# Substitutions in an antibody Fv against a UspA domain protein

The target is a bacterial UspA domain-containing protein. Its site combines β-strands, neighboring loops and a glutamate-bearing helical face.

Target sequence: MKILVGYDGTNAAKEALNLVKMHAKSFGATVDIVTSMEKGTENERERIEQAERGLEWAKSLFEDDNLECNTHLLIRGLAPGEDLVQFAEENQVDEIVVGVKRRSKVGKLLMGSTAQFIILQASCPVVSVK

Starting Fv: VH: QVQLQESGPGLVKPSETLSLTCTVSGFSVRNSDLHWVRQAPGKGLEWLGVIKSSGRTYYNTPFTSRLTISVDTSKNQFSLKLSSVTAADTAVYYCAREDHNTFQHWGQGTLVTVSS VL: EIVLTQSPDFQSVTPKEKVTITCRASQSVNYQLHWYQQKPDQSPKLLIKHSLLLLSGIPSRFSGSGSGTDFTLTINSLEAEDAATYYCQQYISQPFTFGQGTKLEIK

All structures and binding effects described here are computed predictions, not measurements. H: and L: mark the antibody's heavy and light chains, and unprefixed residues belong to the target. Numbering is sequential along each chain. Each variant is built on and compared with the reference, the best design so far.

1. H:Arg56→His + L:Lys49→Asn. In the starting design, H:Arg56 grazes Glu89 and Gln92, while the framework residue L:Lys49 forms a salt bridge with Glu52. The variant's affinity is estimated to be lower than that of the reference. Neither new residue holds a contact, and H:His100 and L:Gln32 lose hydrogen bonds to the target backbone. Losing the charge pair is a plausible cause, though the substitutions are not tested separately.

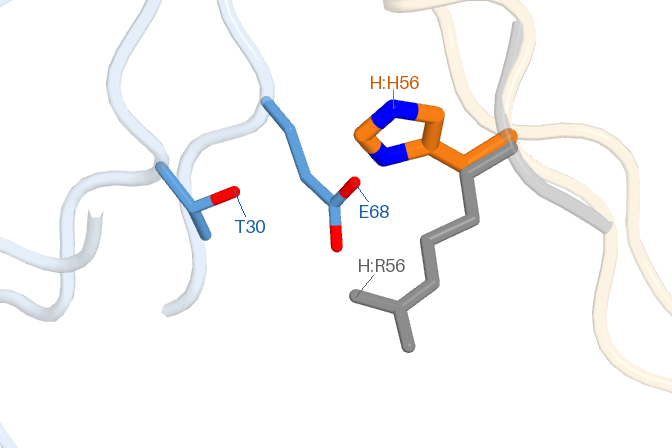
H:Arg56→His, with the old side chain gray, the new one orange, and target residues Thr30 and Glu68 blue. Here and below, any dashes link polar atoms that lie close in one sampled model; only those that persist from model to model count as bonds in the text.

2. L:Asn30→Arg + L:Tyr31→Arg. Both original CDR-L1 residues lie against Ile75, and the tyrosine also meets Ile48. The mutant is predicted to bind far less avidly than the reference. No reliable model of the complex emerges, but two long, charged side chains probably suit these nonpolar isoleucines poorly.

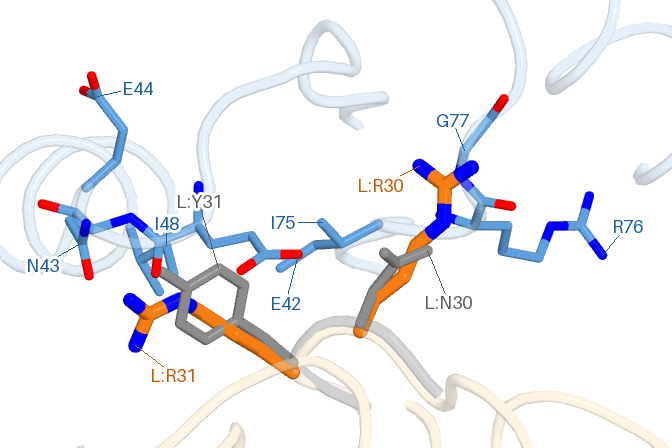
L:Asn30→Arg + L:Tyr31→Arg, with target Ile48, Ile75 and Arg76.

3. L:Leu53→Phe. This CDR-L2 leucine rests on the helical residues Ile48, Glu49 and Glu52. The computed effect is strongly unfavorable for binding. The variant cannot be placed with confidence. Since both side chains are hydrophobic, the ring's size and shape are the likely difficulty.

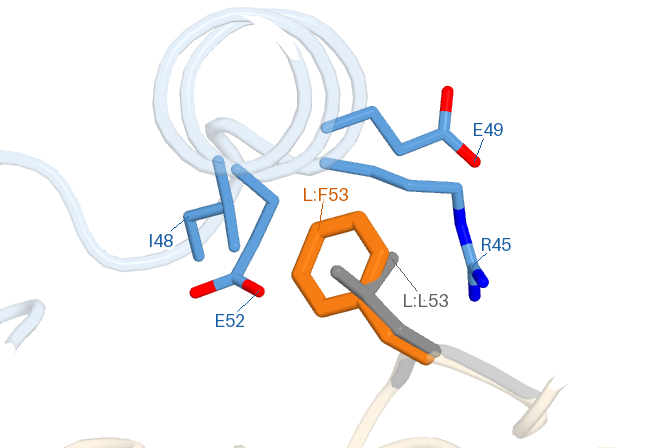
L:Leu53→Phe, with target Arg45, Ile48, Glu49 and Glu52.

4. H:Ser53→Asp + L:Tyr31→Gln. The serine, in CDR-H2, hydrogen-bonds to Lys2, and the tyrosine covers Ile48 and Ile75. This binder is predicted to underperform the reference by a wide margin. Its contacts are uncertain. Aspartate could in principle pair with Lys2, so suspicion falls on the lost aromatic ring, as in variant 2, although neither variant isolates it.

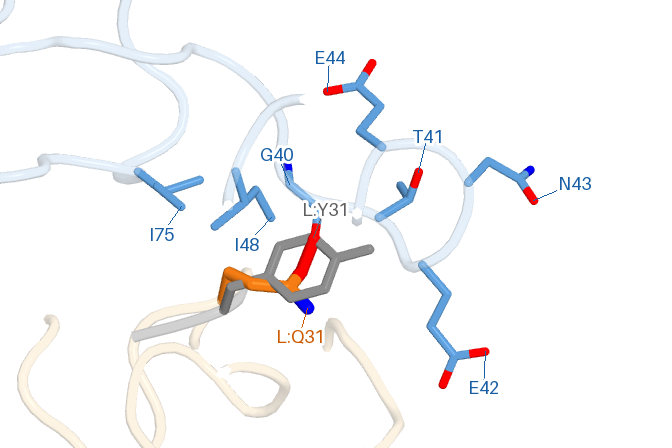
L:Tyr31→Gln, with target Glu44, Ile48 and Ile75.

5. H:Asn101→Ser + L:Ile92→Tyr. The CDR-H3 asparagine sits against His72, and the CDR-L3 isoleucine against Arg76. Relative to the reference, predicted binding is weaker. With no dependable structure, one can only suggest that serine is too short to reach His72 or that tyrosine crowds Arg76.

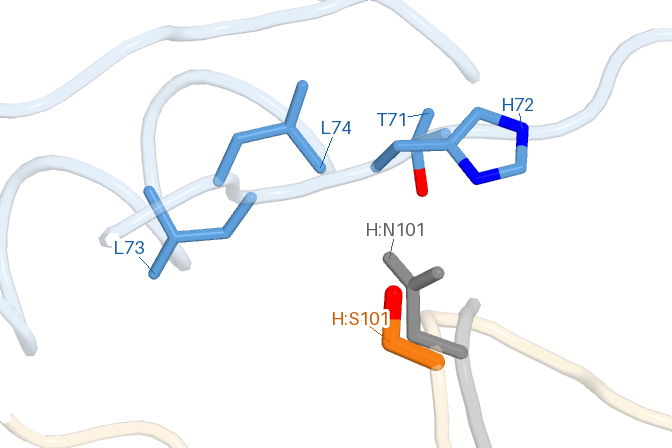
H:Asn101→Ser, with target Thr71, His72, Leu73 and Leu74.

6. H:Ser54→Tyr + H:His100→Tyr. The CDR-H2 serine touches Asn91 and Gln92. The CDR-H3 histidine hydrogen-bonds to Glu52 and Thr71 and contacts Leu55. In the prediction, the pair seems to hurt binding badly. The binding geometry is unresolved, but either tyrosine may be too large for the space it inherits.

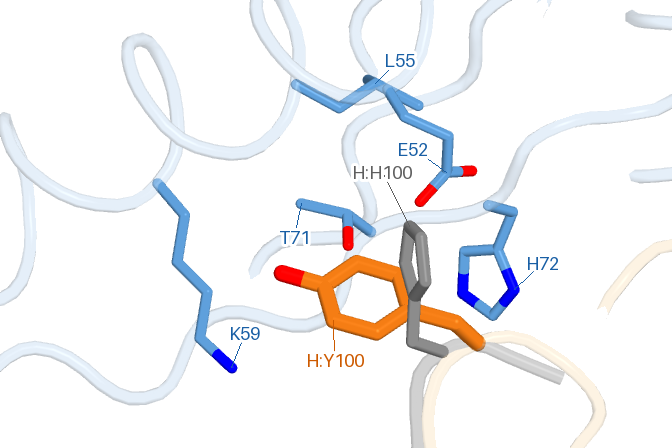
H:His100→Tyr, with target Glu52, Leu55, Thr71 and His72.

7. H:Asp99→Tyr. This CDR-H3 aspartate forms a salt bridge with Lys59, a helical residue. The variant's affinity is estimated to be higher than that of the reference. Tyrosine both hydrogen-bonds to Lys59 and lies against it, while H:His100 loses its bond to the Thr71 backbone. The added packing may repay the lost charge pair, which appears dispensable. This variant becomes the reference.

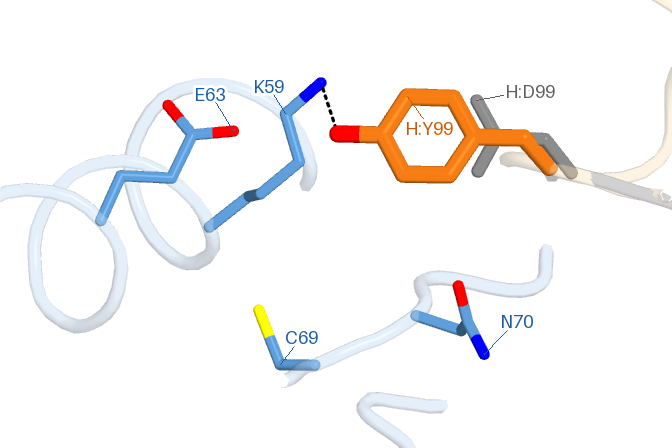
H:Asp99→Tyr, with target Lys59, Glu63, Cys69 and Asn70.

8. L:Asn30→Glu. In the new reference, this asparagine hydrogen-bonds to the backbone of Ile75. The mutant is expected to bind much less avidly. Its placement is uncertain, but glutamate is longer, charged and unable to donate a side-chain hydrogen bond, any of which could disturb the fit against this target loop.

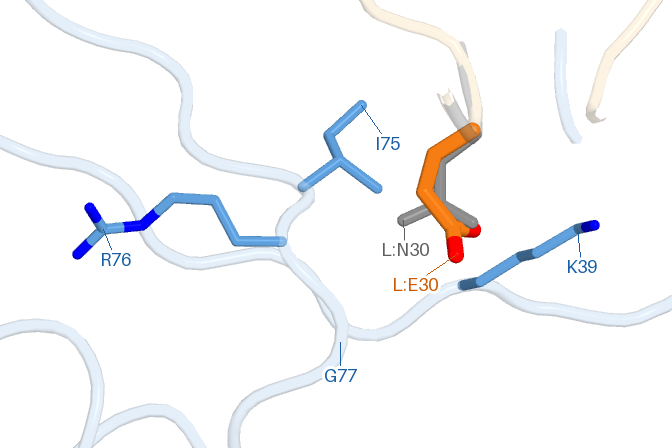
L:Asn30→Glu, with target Lys39, Ile75, Arg76 and Gly77.

9. H:His100→Asn + L:Tyr91→Ser. The histidine now hydrogen-bonds to Glu56 and Thr71, whereas the CDR-L3 tyrosine has no persistent target contact. This binder is predicted to outbind the reference. H:Asn100 hydrogen-bonds to Glu52 and the Leu73 backbone and nestles against Thr71 and His72. H:Tyr99 gains contacts with Asn70 and Thr71, although L:His50 lets go of Glu52. The compact amide seems well suited to linking helix and strand, but L:Ser91, which also lacks a lasting contact, could contribute indirectly. Both substitutions are carried forward.

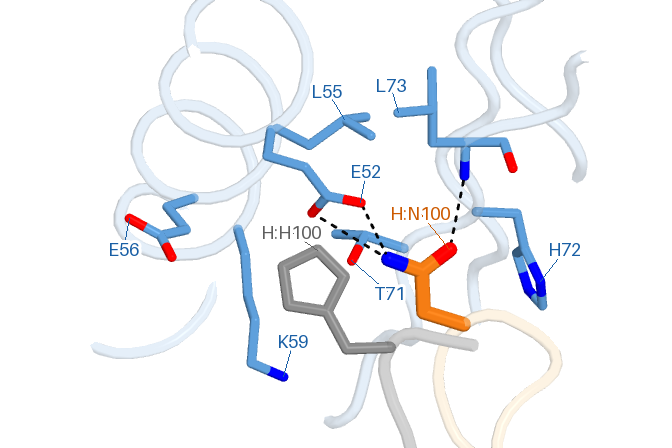
H:His100→Asn, with target Glu52, Thr71, His72 and Leu73.

10. H:Asn31→Tyr + L:Leu53→Arg. The CDR-H1 asparagine touches Thr30 and hydrogen-bonds to Glu68 and, through its backbone, to Asn70. The leucine still rests on Ile48, Glu49 and Glu52. The modelled effect on binding is strongly unfavorable. H:Tyr31 keeps the packing but not the hydrogen bonds. L:Arg53 gains salt bridges to Glu52 and Glu56 but leaves Ile48. The new charge pairs apparently cannot offset the losses at one or both positions.

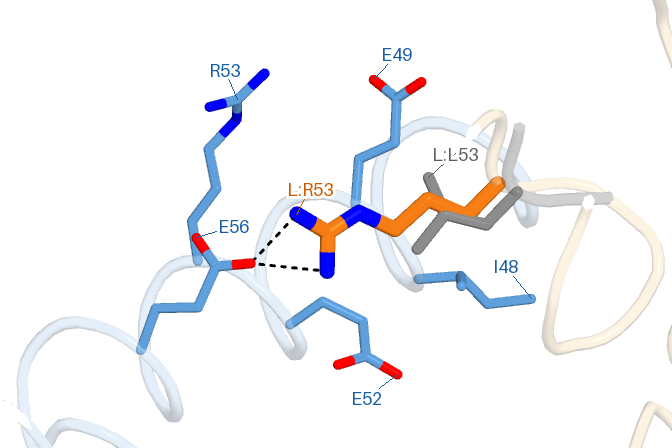
L:Leu53→Arg, with target Ile48, Glu49, Glu52 and Glu56.

11. H:Leu34→Trp + H:Tyr99→Glu. The CDR-H1 leucine has no stable target contact, while the tyrosine lies against Lys59 and Asn70 and hydrogen-bonds to Thr71. Relative to the reference, predicted binding is stronger. H:Trp34 stays off the target and H:Glu99 only brushes Lys59, so their own contacts do not explain the gain. Elsewhere, H:Phe27 and H:Ser28 gain contacts with Glu68, and H:Asn31 trades packing for a hydrogen bond to Thr30. Tryptophan may reposition CDR-H1 from within, but its effect is not isolated. Both substitutions join the reference.

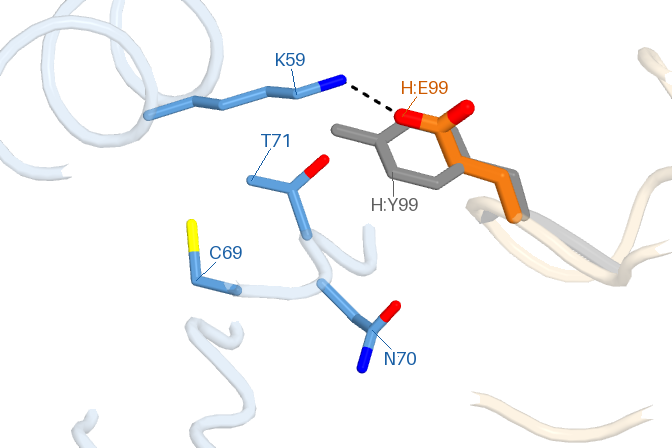
H:Tyr99→Glu, with target Lys59, Cys69, Asn70 and Thr71.

12. H:Phe27→Asn + H:Ser32→Ala. In CDR-H1, the phenylalanine leans on Glu68 and the serine just reaches Asn70. By the calculation, the pair seems to hurt binding. H:Asn27 hydrogen-bonds to Glu68 and H:Ala32 holds no contact, while the bonds from H:Ser28 to Glu68 and from H:Asn31 to Thr30 disappear. The new bond probably comes at the expense of the loop's wider arrangement.

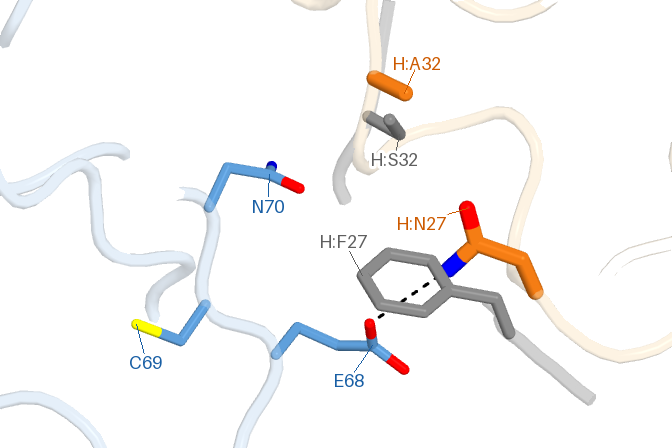
H:Phe27→Asn + H:Ser32→Ala, with target Glu68, Cys69 and Asn70.

13. H:Val29→Ile + L:Asn30→Gly. The CDR-H1 valine makes no sustained target contact, while the asparagine now touches Lys39, Ile75 and Arg76. The variant's affinity is estimated to be far lower than that of the reference. Glycine scarcely reaches Ile75, so lost packing is a likely cause. H:Ile29 remains off the target but may share responsibility, since H:Ser28, H:Asn31 and H:Asn100 lose hydrogen bonds.

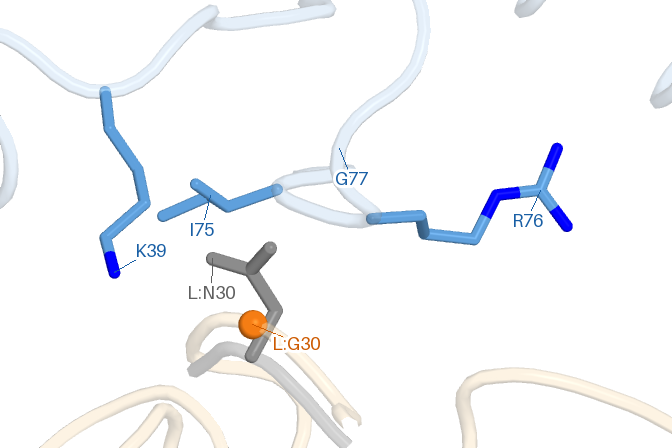
L:Asn30→Gly, with target Lys39, Ile75, Arg76 and Gly77.

14. H:Asn100→Phe. The asparagine hydrogen-bonds to Glu52 and the Leu73 backbone, pairs its own backbone with that of Thr71, and touches His72. The mutant is predicted to bind far less avidly than the reference. No trustworthy complex results. Phenylalanine cannot supply the amide's hydrogen bonds and, like tyrosine in variant 6, may be too bulky here.

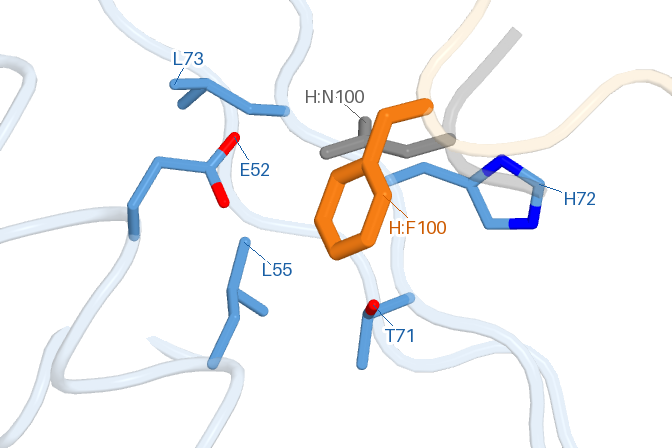
H:Asn100→Phe, with target Glu52, Thr71, His72 and Leu73.

The best design is variant 11, which has a confidently modelled interface and is predicted to bind far better than the starting Fv. Its net changes are H:Leu34→Trp + H:Asp99→Glu + H:His100→Asn + L:Tyr91→Ser.

Final Fv: VH: QVQLQESGPGLVKPSETLSLTCTVSGFSVRNSDWHWVRQAPGKGLEWLGVIKSSGRTYYNTPFTSRLTISVDTSKNQFSLKLSSVTAADTAVYYCAREENNTFQHWGQGTLVTVSS VL: EIVLTQSPDFQSVTPKEKVTITCRASQSVNYQLHWYQQKPDQSPKLLIKHSLLLLSGIPSRFSGSGSGTDFTLTINSLEAEDAATYYCQQSISQPFTFGQGTKLEIK

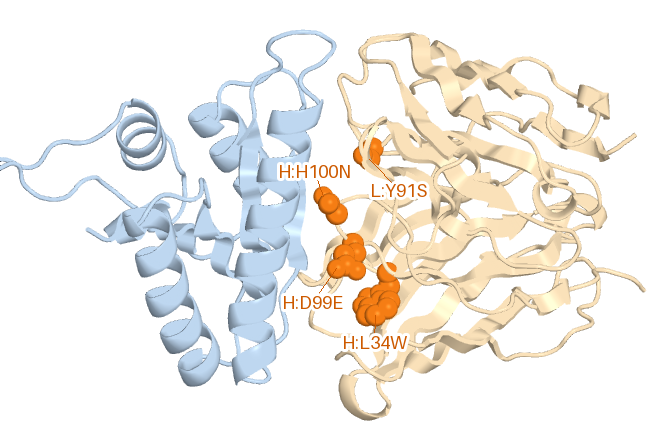
The final complex, with the target pale blue, the binder pale orange, and side chains that differ from the start as orange spheres.

Against this target, the predictions favor a compact polar residue, H:Asn100, linking Glu52 to the strand from Thr71 to Leu73. On the light chain, they favor a neutral amide, L:Asn30, beside Ile75, an aliphatic L:Leu53 on the helix, and probably an aromatic L:Tyr31 over Ile48 and Ile75 and a positive L:Lys49 opposite Glu52. Paired substitutions also support keeping H:Phe27 and H:Asn31 around Glu68. H:Trp34 and L:Ser91 accompany gains without engaging the target, and position H:99 needs no salt bridge. The predictions disfavor large rings at H:100, phenylalanine at L:53, glutamate and probably arginine or glycine at L:30, and new polar contacts gained at the cost of existing packing and hydrogen bonds.